The starting design was a 63-residue minibinder of three helices, which lay with its second and third helices, and the loop between them, against a largely helical face of its target. That target was Imm6, the immunity protein of a predicted polymorphic toxin system from Flavobacterium.

Target sequence: MNLKLIKTEHNYDLALERINILSKAKLNINDTNELNTLVKLVEEYEQIHYPFSKIDVIDRIKYMPEENKVLLLLVLSQQIVPKLSQKQDQNIAQQALDLCWTWMQTQNDIGEYLYNILDDENSKGITIIQEMSEINKDKMAWDCIIDAVAYTSRKAYEKTGANFFPEPIALVDDTLINHFIECYSKCIPKYVEYINKIEYYLNDYKIDRNKTLKDQILNQLIF

Starting design: MFPDDMSIREFIRKVREETDLSDDEILQRALEVFNERYRERGEKGPTGRIARLASEIIEEERR

A model of the two together, with the target as the first chain:
Amino acid sequence: MNLKLIKTEHNYDLALERINILSKAKLNINDTNELNTLVKLVEEYEQIHYPFSKIDVIDRIKYMPEENKVLLLLVLSQQIVPKLSQKQDQNIAQQALDLCWTWMQTQNDIGEYLYNILDDENSKGITIIQEMSEINKDKMAWDCIIDAVAYTSRKAYEKTGANFFPEPIALVDDTLINHFIECYSKCIPKYVEYINKIEYYLNDYKIDRNKTLKDQILNQLIF
Amino acid sequence: MFPDDMSIREFIRKVREETDLSDDEILQRALEVFNERYRERGEKGPTGRIARLASEIIEEERR
């Protein structure tokens, strides 16, 4: 019963490196026992210092209905809007999200319109606003907004049976959700709590377009 | 190489279907594959959880 609690980031880093070596080694009983001990020790450290795992989120989101994946991104993005430093940027982000909510509500053929909000040929697109931003925190917030709009645009194209997409939209798949969660976690200190609450609600949610979806959902979750 | 959206459960199921690896080797392989994604980005935190989830899944799906 030799207690080898990991109490420092340095010792955590050493344990991670040893796990990496053992994950590539030929297994014997001693190596297997060491690996099992190390992973338990690092997990204890992680529960205190890294309480959220992106792997857990990815694993759960994969089984959500595709429209509920859009809802997840839109709900989380509503919390991102006030993180933008400038009021004008908040208004632009909210207008873009409102178009995404309109698509969820009406299912109109607006995939191209949503894409054009991101990449407007007159240099007024959200990607240009993000590129010119000097505040690193705002760039992460813009990434969340961009990902949510792009994911919605992709689903809007798919809804109409499109086989052709603008190249940036053609590249959109569920890995975009992973990128969104990464950026969201840098903007929202309680991201674990919020993602878990929203995912739990959406797991049982049945979309009812006879009601205003945005108000229905946000009143129950964000309140 | 792996899609970022492949779950640990799907990976383990696929490895069992396509190989004769032992449970310990499957755990090793899951750590190698999923942990590398975060090491390349300098991100910390998921290693112990990958191992725990993989071990739980392996035990649930033991033949």

Every structure and every effect on binding described here was computed, and none was measured.

The binder's second helix ran past target residues N20 to L35. In the following loop, binder K44 formed salt bridges with target E9 and D13 and rested against Y12 and Y50. The third helix met target L16, I19, V39, E43 and E46, while the first reached I55, D59 and K62.

Round 1 made the substitution E32A in the binder's second helix, where the glutamate had leaned against target K24. Introducing it gave a predicted improvement in binding, and the variant became the running best. The alanine sat against target S23. The glutamate had formed no salt bridge with the lysine, so a small, helix-favoring residue probably fitted here at little cost.

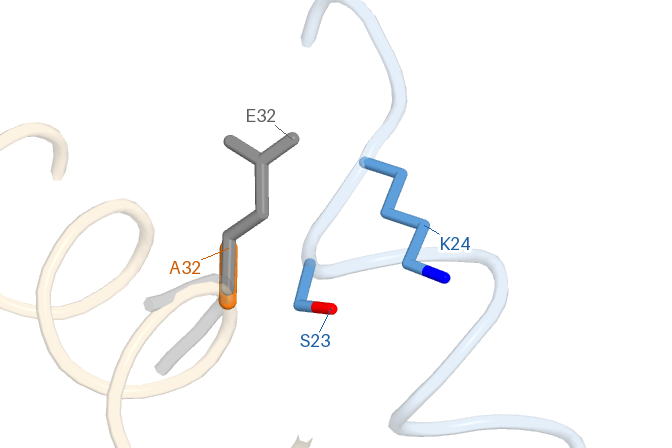
Binder substitution E32A beside target S23 and K24, with the old side chain in gray, the new one in orange and target residues in blue. Only one of the repeated predictions is pictured each time, with dashes for its possible hydrogen bonds; the text goes by what most predictions agree on, which may be fewer bonds.

Round 2 combined A30F+E43G+I50T, at binder positions in the second helix, the loop and the third helix that had no steady hold on the target in the running best. The variant was predicted to bind less strongly and was dropped. It could not be placed reliably on the target. A bulky ring, a flexible glycine or the loss of a hydrophobic side chain might each have disturbed the binder's fold.

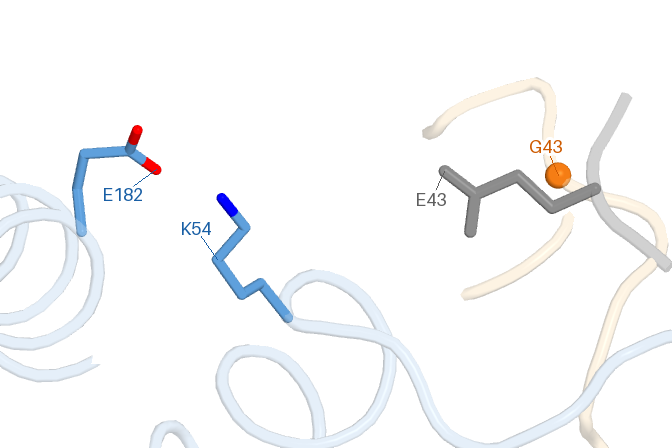
Binder substitution E43G, with target K54 and E182.

Round 3 tried R39L+R49K. Binder R39, in the second helix, had hydrogen-bonded to target N20 near the like charge of K24, and binder R49, in the third, had hydrogen-bonded to the backbone of target Y50 and P51. With these made, predicted recognition continued about unaltered, and the running best stood. In a shifted pose, the leucine only grazed N20, while the lysine kept a bond to Y50 and formed a salt bridge with target E46. Gains and losses may have cancelled.

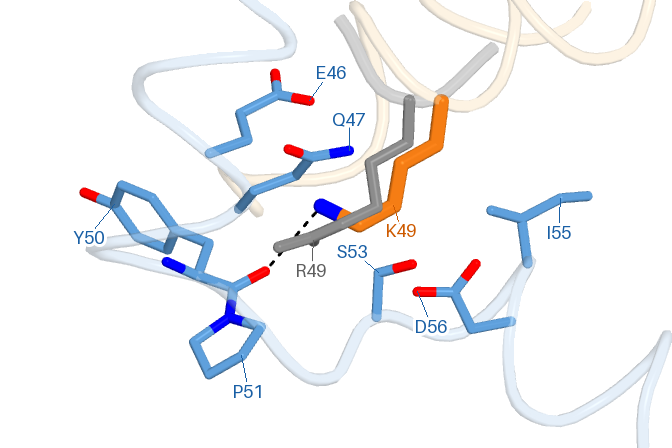
Binder substitution R49K, with target E46, Y50, P51, S53 and D56 among the residues drawn.

Round 4 introduced S7E+E43F+R52Q. Binder S7, in the first helix, had brushed target Y63, the loop's E43 had no steady partner, and R52, in the third helix, had formed a salt bridge with the target's own E43. Predicted binding afterward was stronger, and all three were carried forward. The pose shifted, bringing binder F43 against target I55 and I58, binder P46 against I55, and binder F2 against target F52. E7 made no lasting contact, and Q52 still touched target E43 without the salt bridge. Covering the isoleucines with an aromatic ring was a plausible source of the gain, although it was not tested alone.

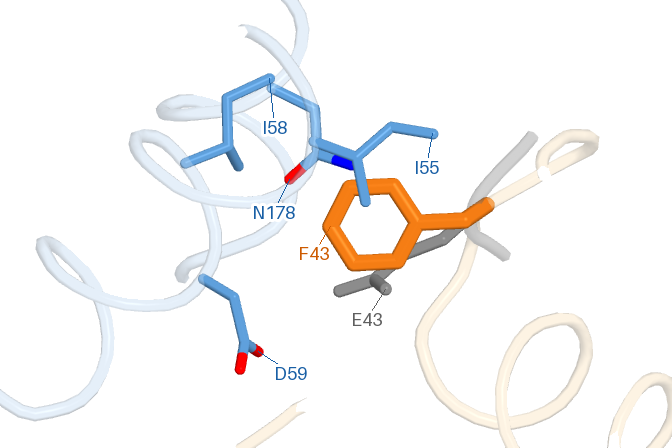
Binder substitution E43F, with the old binder laid onto the new pose and target I55, I58, D59 and N178 drawn.

Round 5 paired M1V+L27Q. The binder's terminal methionine had rested on target Y63, and L27, in its second helix, had only skimmed target N36. Predicted affinity increased relative to the running best, and both were kept. The valine had no steady partner, the glutamine still skimmed N36, and binder L31 moved from target L35 to S23. These contacts did not explain the gain.

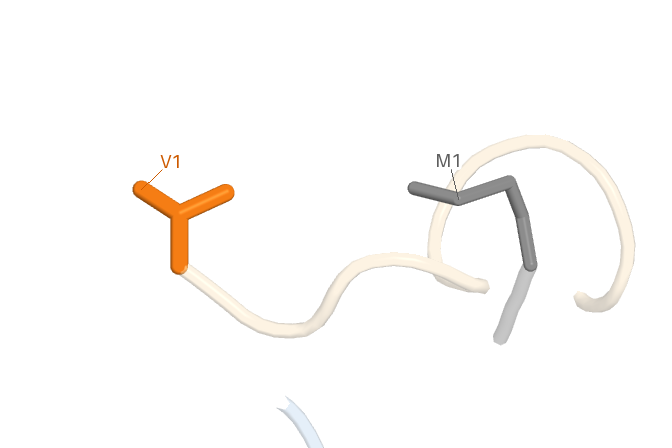
Binder substitution M1V, with the old binder laid onto the new pose and no target residue close enough to draw.

Round 6 rewrote the loop with G42D+F43L+K44Y. Binder G42 had made a backbone hydrogen bond to target N178, F43 had covered target I55 and I58, and K44 had paired with target E9 and D13. The prediction was a far worse binder, which was discarded. No dependable pose emerged. Tyrosine could not replace the lysine's charge, leucine offered less surface than phenylalanine, and aspartate may have restricted the turn, so the loss had several possible causes.

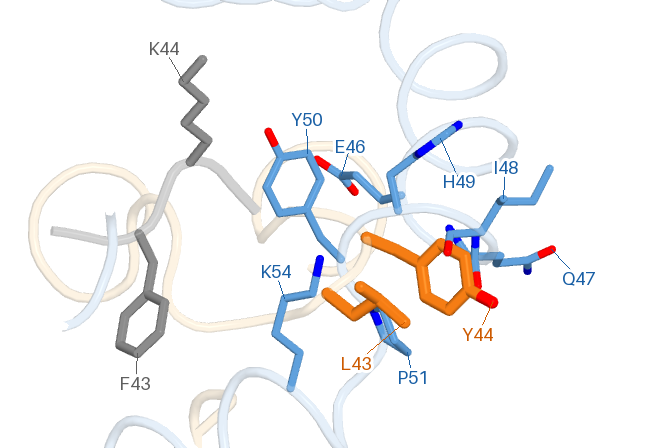
Binder substitutions K44Y and F43L, with the variant laid onto the earlier pose near target E46 to P51 and K54.

Round 7 made A51G+Q52R in the third helix, where binder A51 had nestled against target V39 and Q52 had touched target E43. Introducing the pair brought a large predicted decline in binding, and it was set aside. The arginine restored the salt bridge to target E43, but the glycine hardly reached V39. Removing the methyl group probably cost both a hydrophobic contact and some helix stability.

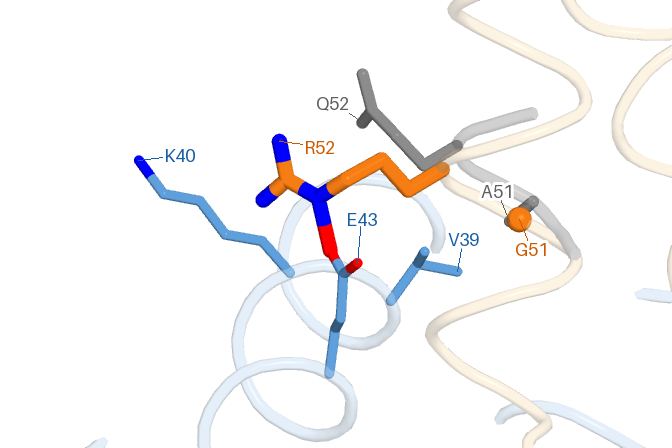
Binder substitutions Q52R and A51G, with target V39, K40 and E43.

Round 8 tested D24S+E36D in the second helix. Binder D24 had lightly touched target L27 and T32, while E36 had no steady partner. The variant was predicted to bind far less strongly than the running best, which remained in place. D36 gained a salt bridge with target K24, S24 still brushed T32, and binder P3 lost touch with target F52. Such small changes did not account for so large a loss.

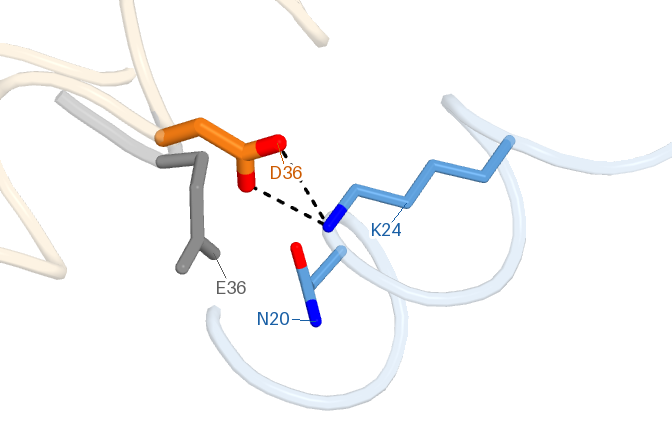
Binder substitution E36D, with target N20 and K24.

Round 9 brought together E36D+Q52R+L53E. Binder Q52 had touched target E43, whereas E36 and the third helix's L53 had no lasting contact. With these made, predicted recognition improved, and the variant became the running best. D36 formed a salt bridge with target K24 and R52 with target E43, while E53 remained unengaged. Matching charges plausibly helped, though L53E might also have contributed. Since E36D and Q52R were tolerated here, suspicion for the two preceding losses fell on their companions, D24S and A51G.

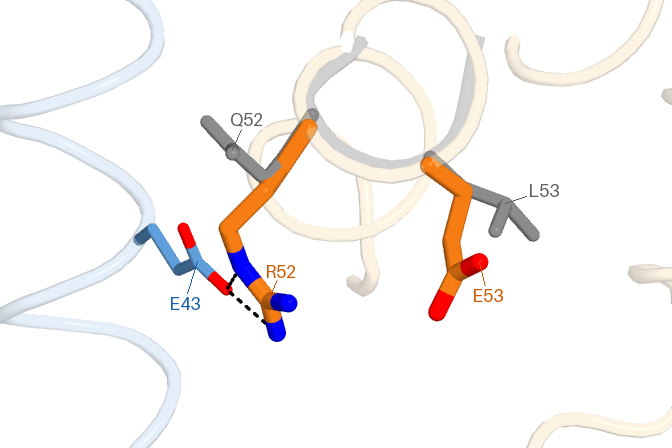
Binder substitutions Q52R and L53E, with target E43.

Round 10 tried Q28L+D36E+T47M. Binder Q28, in the second helix, had hydrogen-bonded to the backbone of target L22, S23 and A25, and D36 had paired with target K24. Binder T47, at the start of the third helix, had fitted among target L16, I19 and V42. Predicted binding afterward was much weaker, and none was kept. The complex had no trustworthy arrangement. Leucine could not make the glutamine's hydrogen bonds, and methionine may have been too long for the threonine's niche.

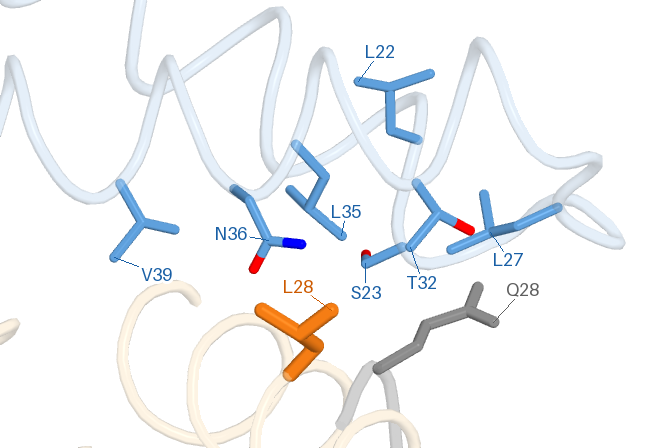
Binder substitution Q28L, with target L22, S23, L27, T32, L35, N36 and V39.

Round 11 altered the start of the third helix with T47V+G48H+R49Y. Binder T47 had filled its niche, both it and G48 had made backbone hydrogen bonds to target E46, and R49 had grazed target E43 and E46. Predicted affinity decreased sharply, leaving the running best unchanged. The pose shifted as both new rings met target F52, and binder F2 and P3 lost that residue. The valine kept target V42 but not L16 or I19. The added bulk probably pushed the binder out of its seat, despite the new contacts it made.

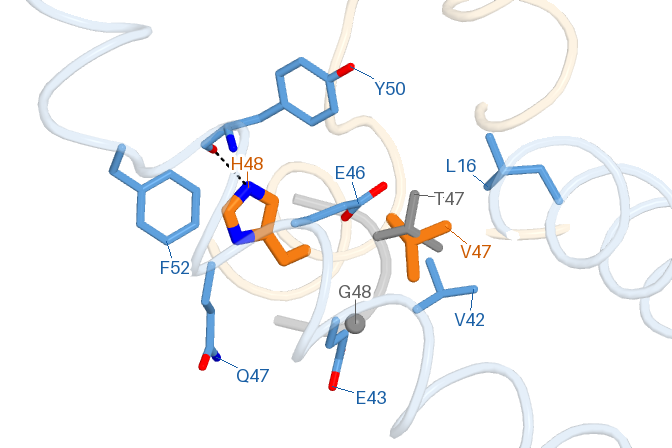
Binder substitutions G48H and T47V, with target L16, V42, E43, E46, Q47, Y50 and F52.

Round 12 combined F2W+K44V. Binder F2, near the amino terminus, had lain against target F52. K44 had bridged to target E9 and D13 while resting along Y12, L16 and Y50. The prediction was a much worse binder, and it was dropped. Its placement was uncertain. Valine lacked both the reach and the charge for the acidic pair, although the larger ring at position 2 could have shared the blame.

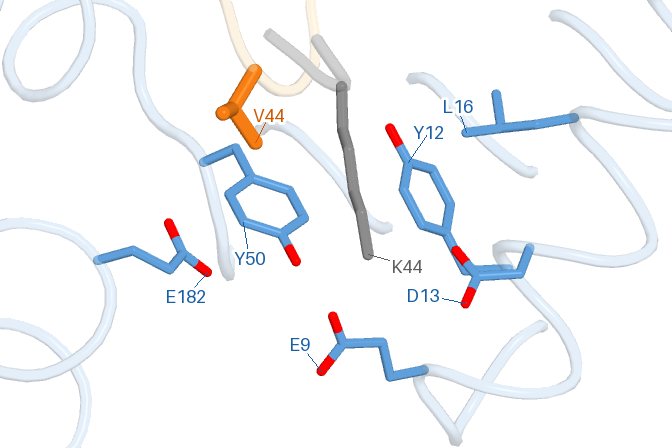
Binder substitution K44V, with target E9, Y12, D13, L16, Y50 and E182.

Round 13 made P3E+R41A+K44L. Binder P3 had touched target F52, and K44 had held the same acidic pair. Binder R41, at the end of the second helix, had formed a salt bridge with target D59 and backbone hydrogen bonds to K62 and N178. Introducing these gave a steep predicted decline in binding, and they were discarded. No reliable pose was found. Removing two positive charges that each faced acidic partners was a likely cause.

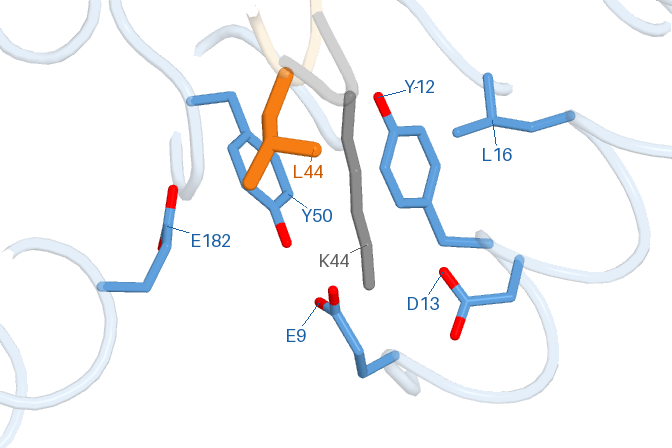
Binder substitution K44L, with the variant laid onto the earlier pose beside target E9, Y12, D13, L16, Y50 and E182.

Round 14 paired R41P+T47I, replacing the binder arginine that met target D59 and the threonine seated among target L16, I19 and V42. The variant was predicted to bind far less strongly and was not retained. It found no convincing position on the target. Proline removed the charge and may have distorted the helix end, while isoleucine may have crowded the niche.

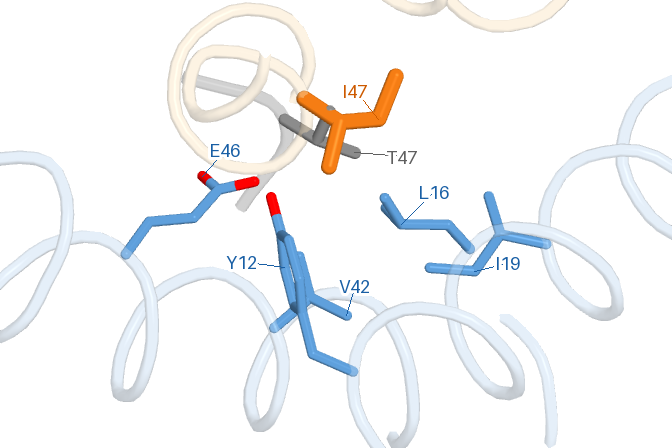
Binder substitution T47I, with target Y12, L16, I19, V42 and E46.

Round 15 tested Q28R+R41F+T47I. Binder Q28 had bonded to the target backbone around S23, R41 had paired with target D59, and T47 had touched target L16, I19 and V42. With these made, predicted recognition deteriorated greatly, and the running best stood. The pose was again unreliable. Arginine may have been too long to reproduce the glutamine's bonds, but the other substitutions also disturbed established contacts.

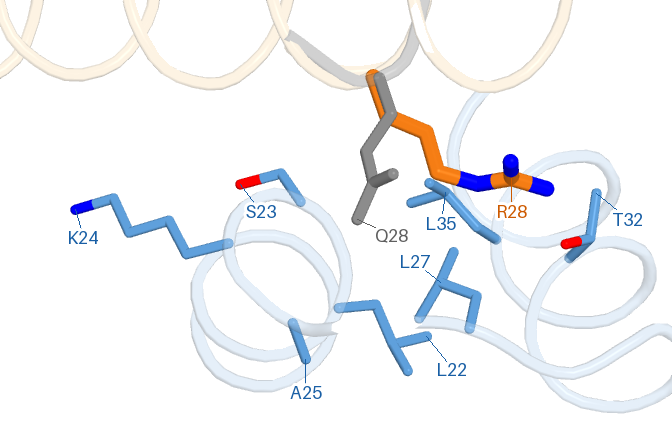
Binder substitution Q28R, with the variant laid onto the earlier pose near target L22 to A25, L27, T32 and L35.

Round 16 introduced S22D+F43E+R49Q. Binder S22, in the loop before the second helix, had no steady contact, F43 had lain over target I55, I58 and D59, and R49 had brushed target E43 and E46. Predicted binding afterward was far weaker, and the set was rejected. In a shifted pose, binder E43 touched target V192 instead, Q49 hydrogen-bonded to target S53 and K54, and D22 remained free. Binder R41 lost its salt bridge to D59. Glutamate was probably a poor match for two isoleucines beside an aspartate, in keeping with round 4.

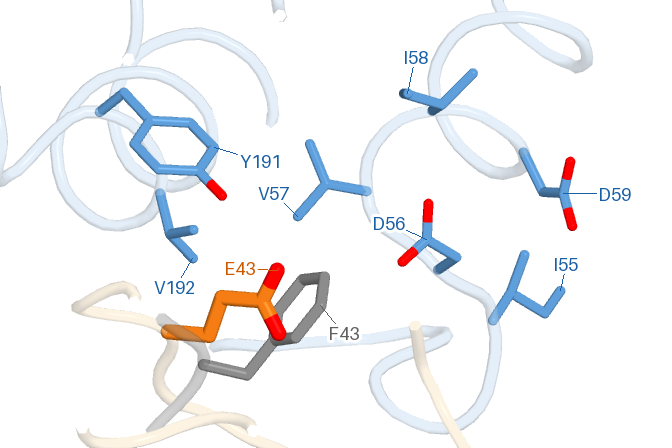
Binder substitution F43E, with target I55 to D59, Y191 and V192.

Round 17 made R41N alone, replacing the binder arginine that had engaged target D59, K62 and N178. Predicted affinity decreased greatly relative to the running best, and the arginine was retained. The asparagine only grazed target T175 and N178. Binder G42 also lost its bond to N178, and F43 lost target I55. This single substitution suggested that the long, charged side chain both engaged D59 and held the neighboring loop in place.

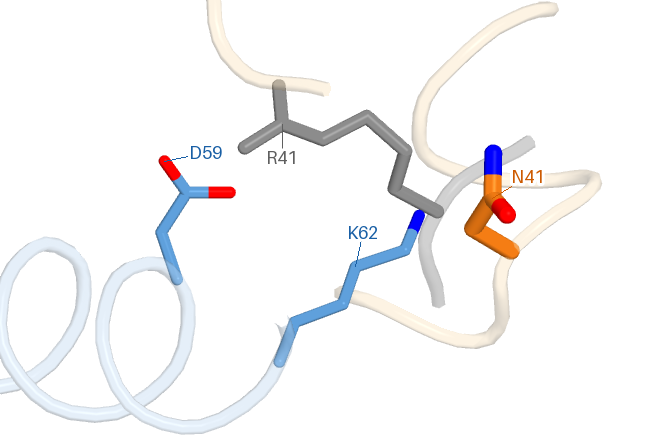
Binder substitution R41N, with target D59 and K62.

The best design overall came from round 9. It carried M1V+S7E+L27Q+E32A+E36D+E43F+L53E, with position 52 returned to arginine. Its modelled interface was confident, and it was predicted to bind far better than the starting design.

Final design: VFPDDMEIREFIRKVREETDLSDDEIQQRALAVFNDRYRERGFKGPTGRIAREASEIIEEERR

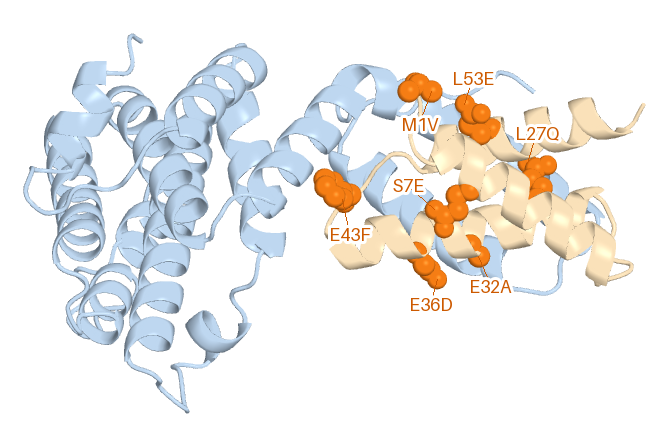
The whole final complex, with the target in pale blue, the binder in pale orange and side chains that differ from the start as orange spheres.

The predictions favored a binder whose second helix and following loop presented two long, positive side chains with an aromatic ring between them: R41 for target D59, F43 for target I55 and I58, and K44 for target E9 and D13. The evidence was most direct for R41, since the other two were changed only in combinations. Toward the edges, the favored design matched charges, with binder D36 facing target K24 and binder R52 facing target E43. It also kept Q28 for hydrogen bonds to the target backbone, and F2 and P3 against target F52.

Where the helices lay close to the target, the predictions favored small residues: binder A32 by target S23, T47 among L16, I19 and V42, G48 by E46, and A51 against V39. They argued against removing the charge at binder position 41 or 44, putting an acid at 43, or adding bulk at 47 and 48, and less directly against replacing D24 or Q28 or trimming A51 to glycine.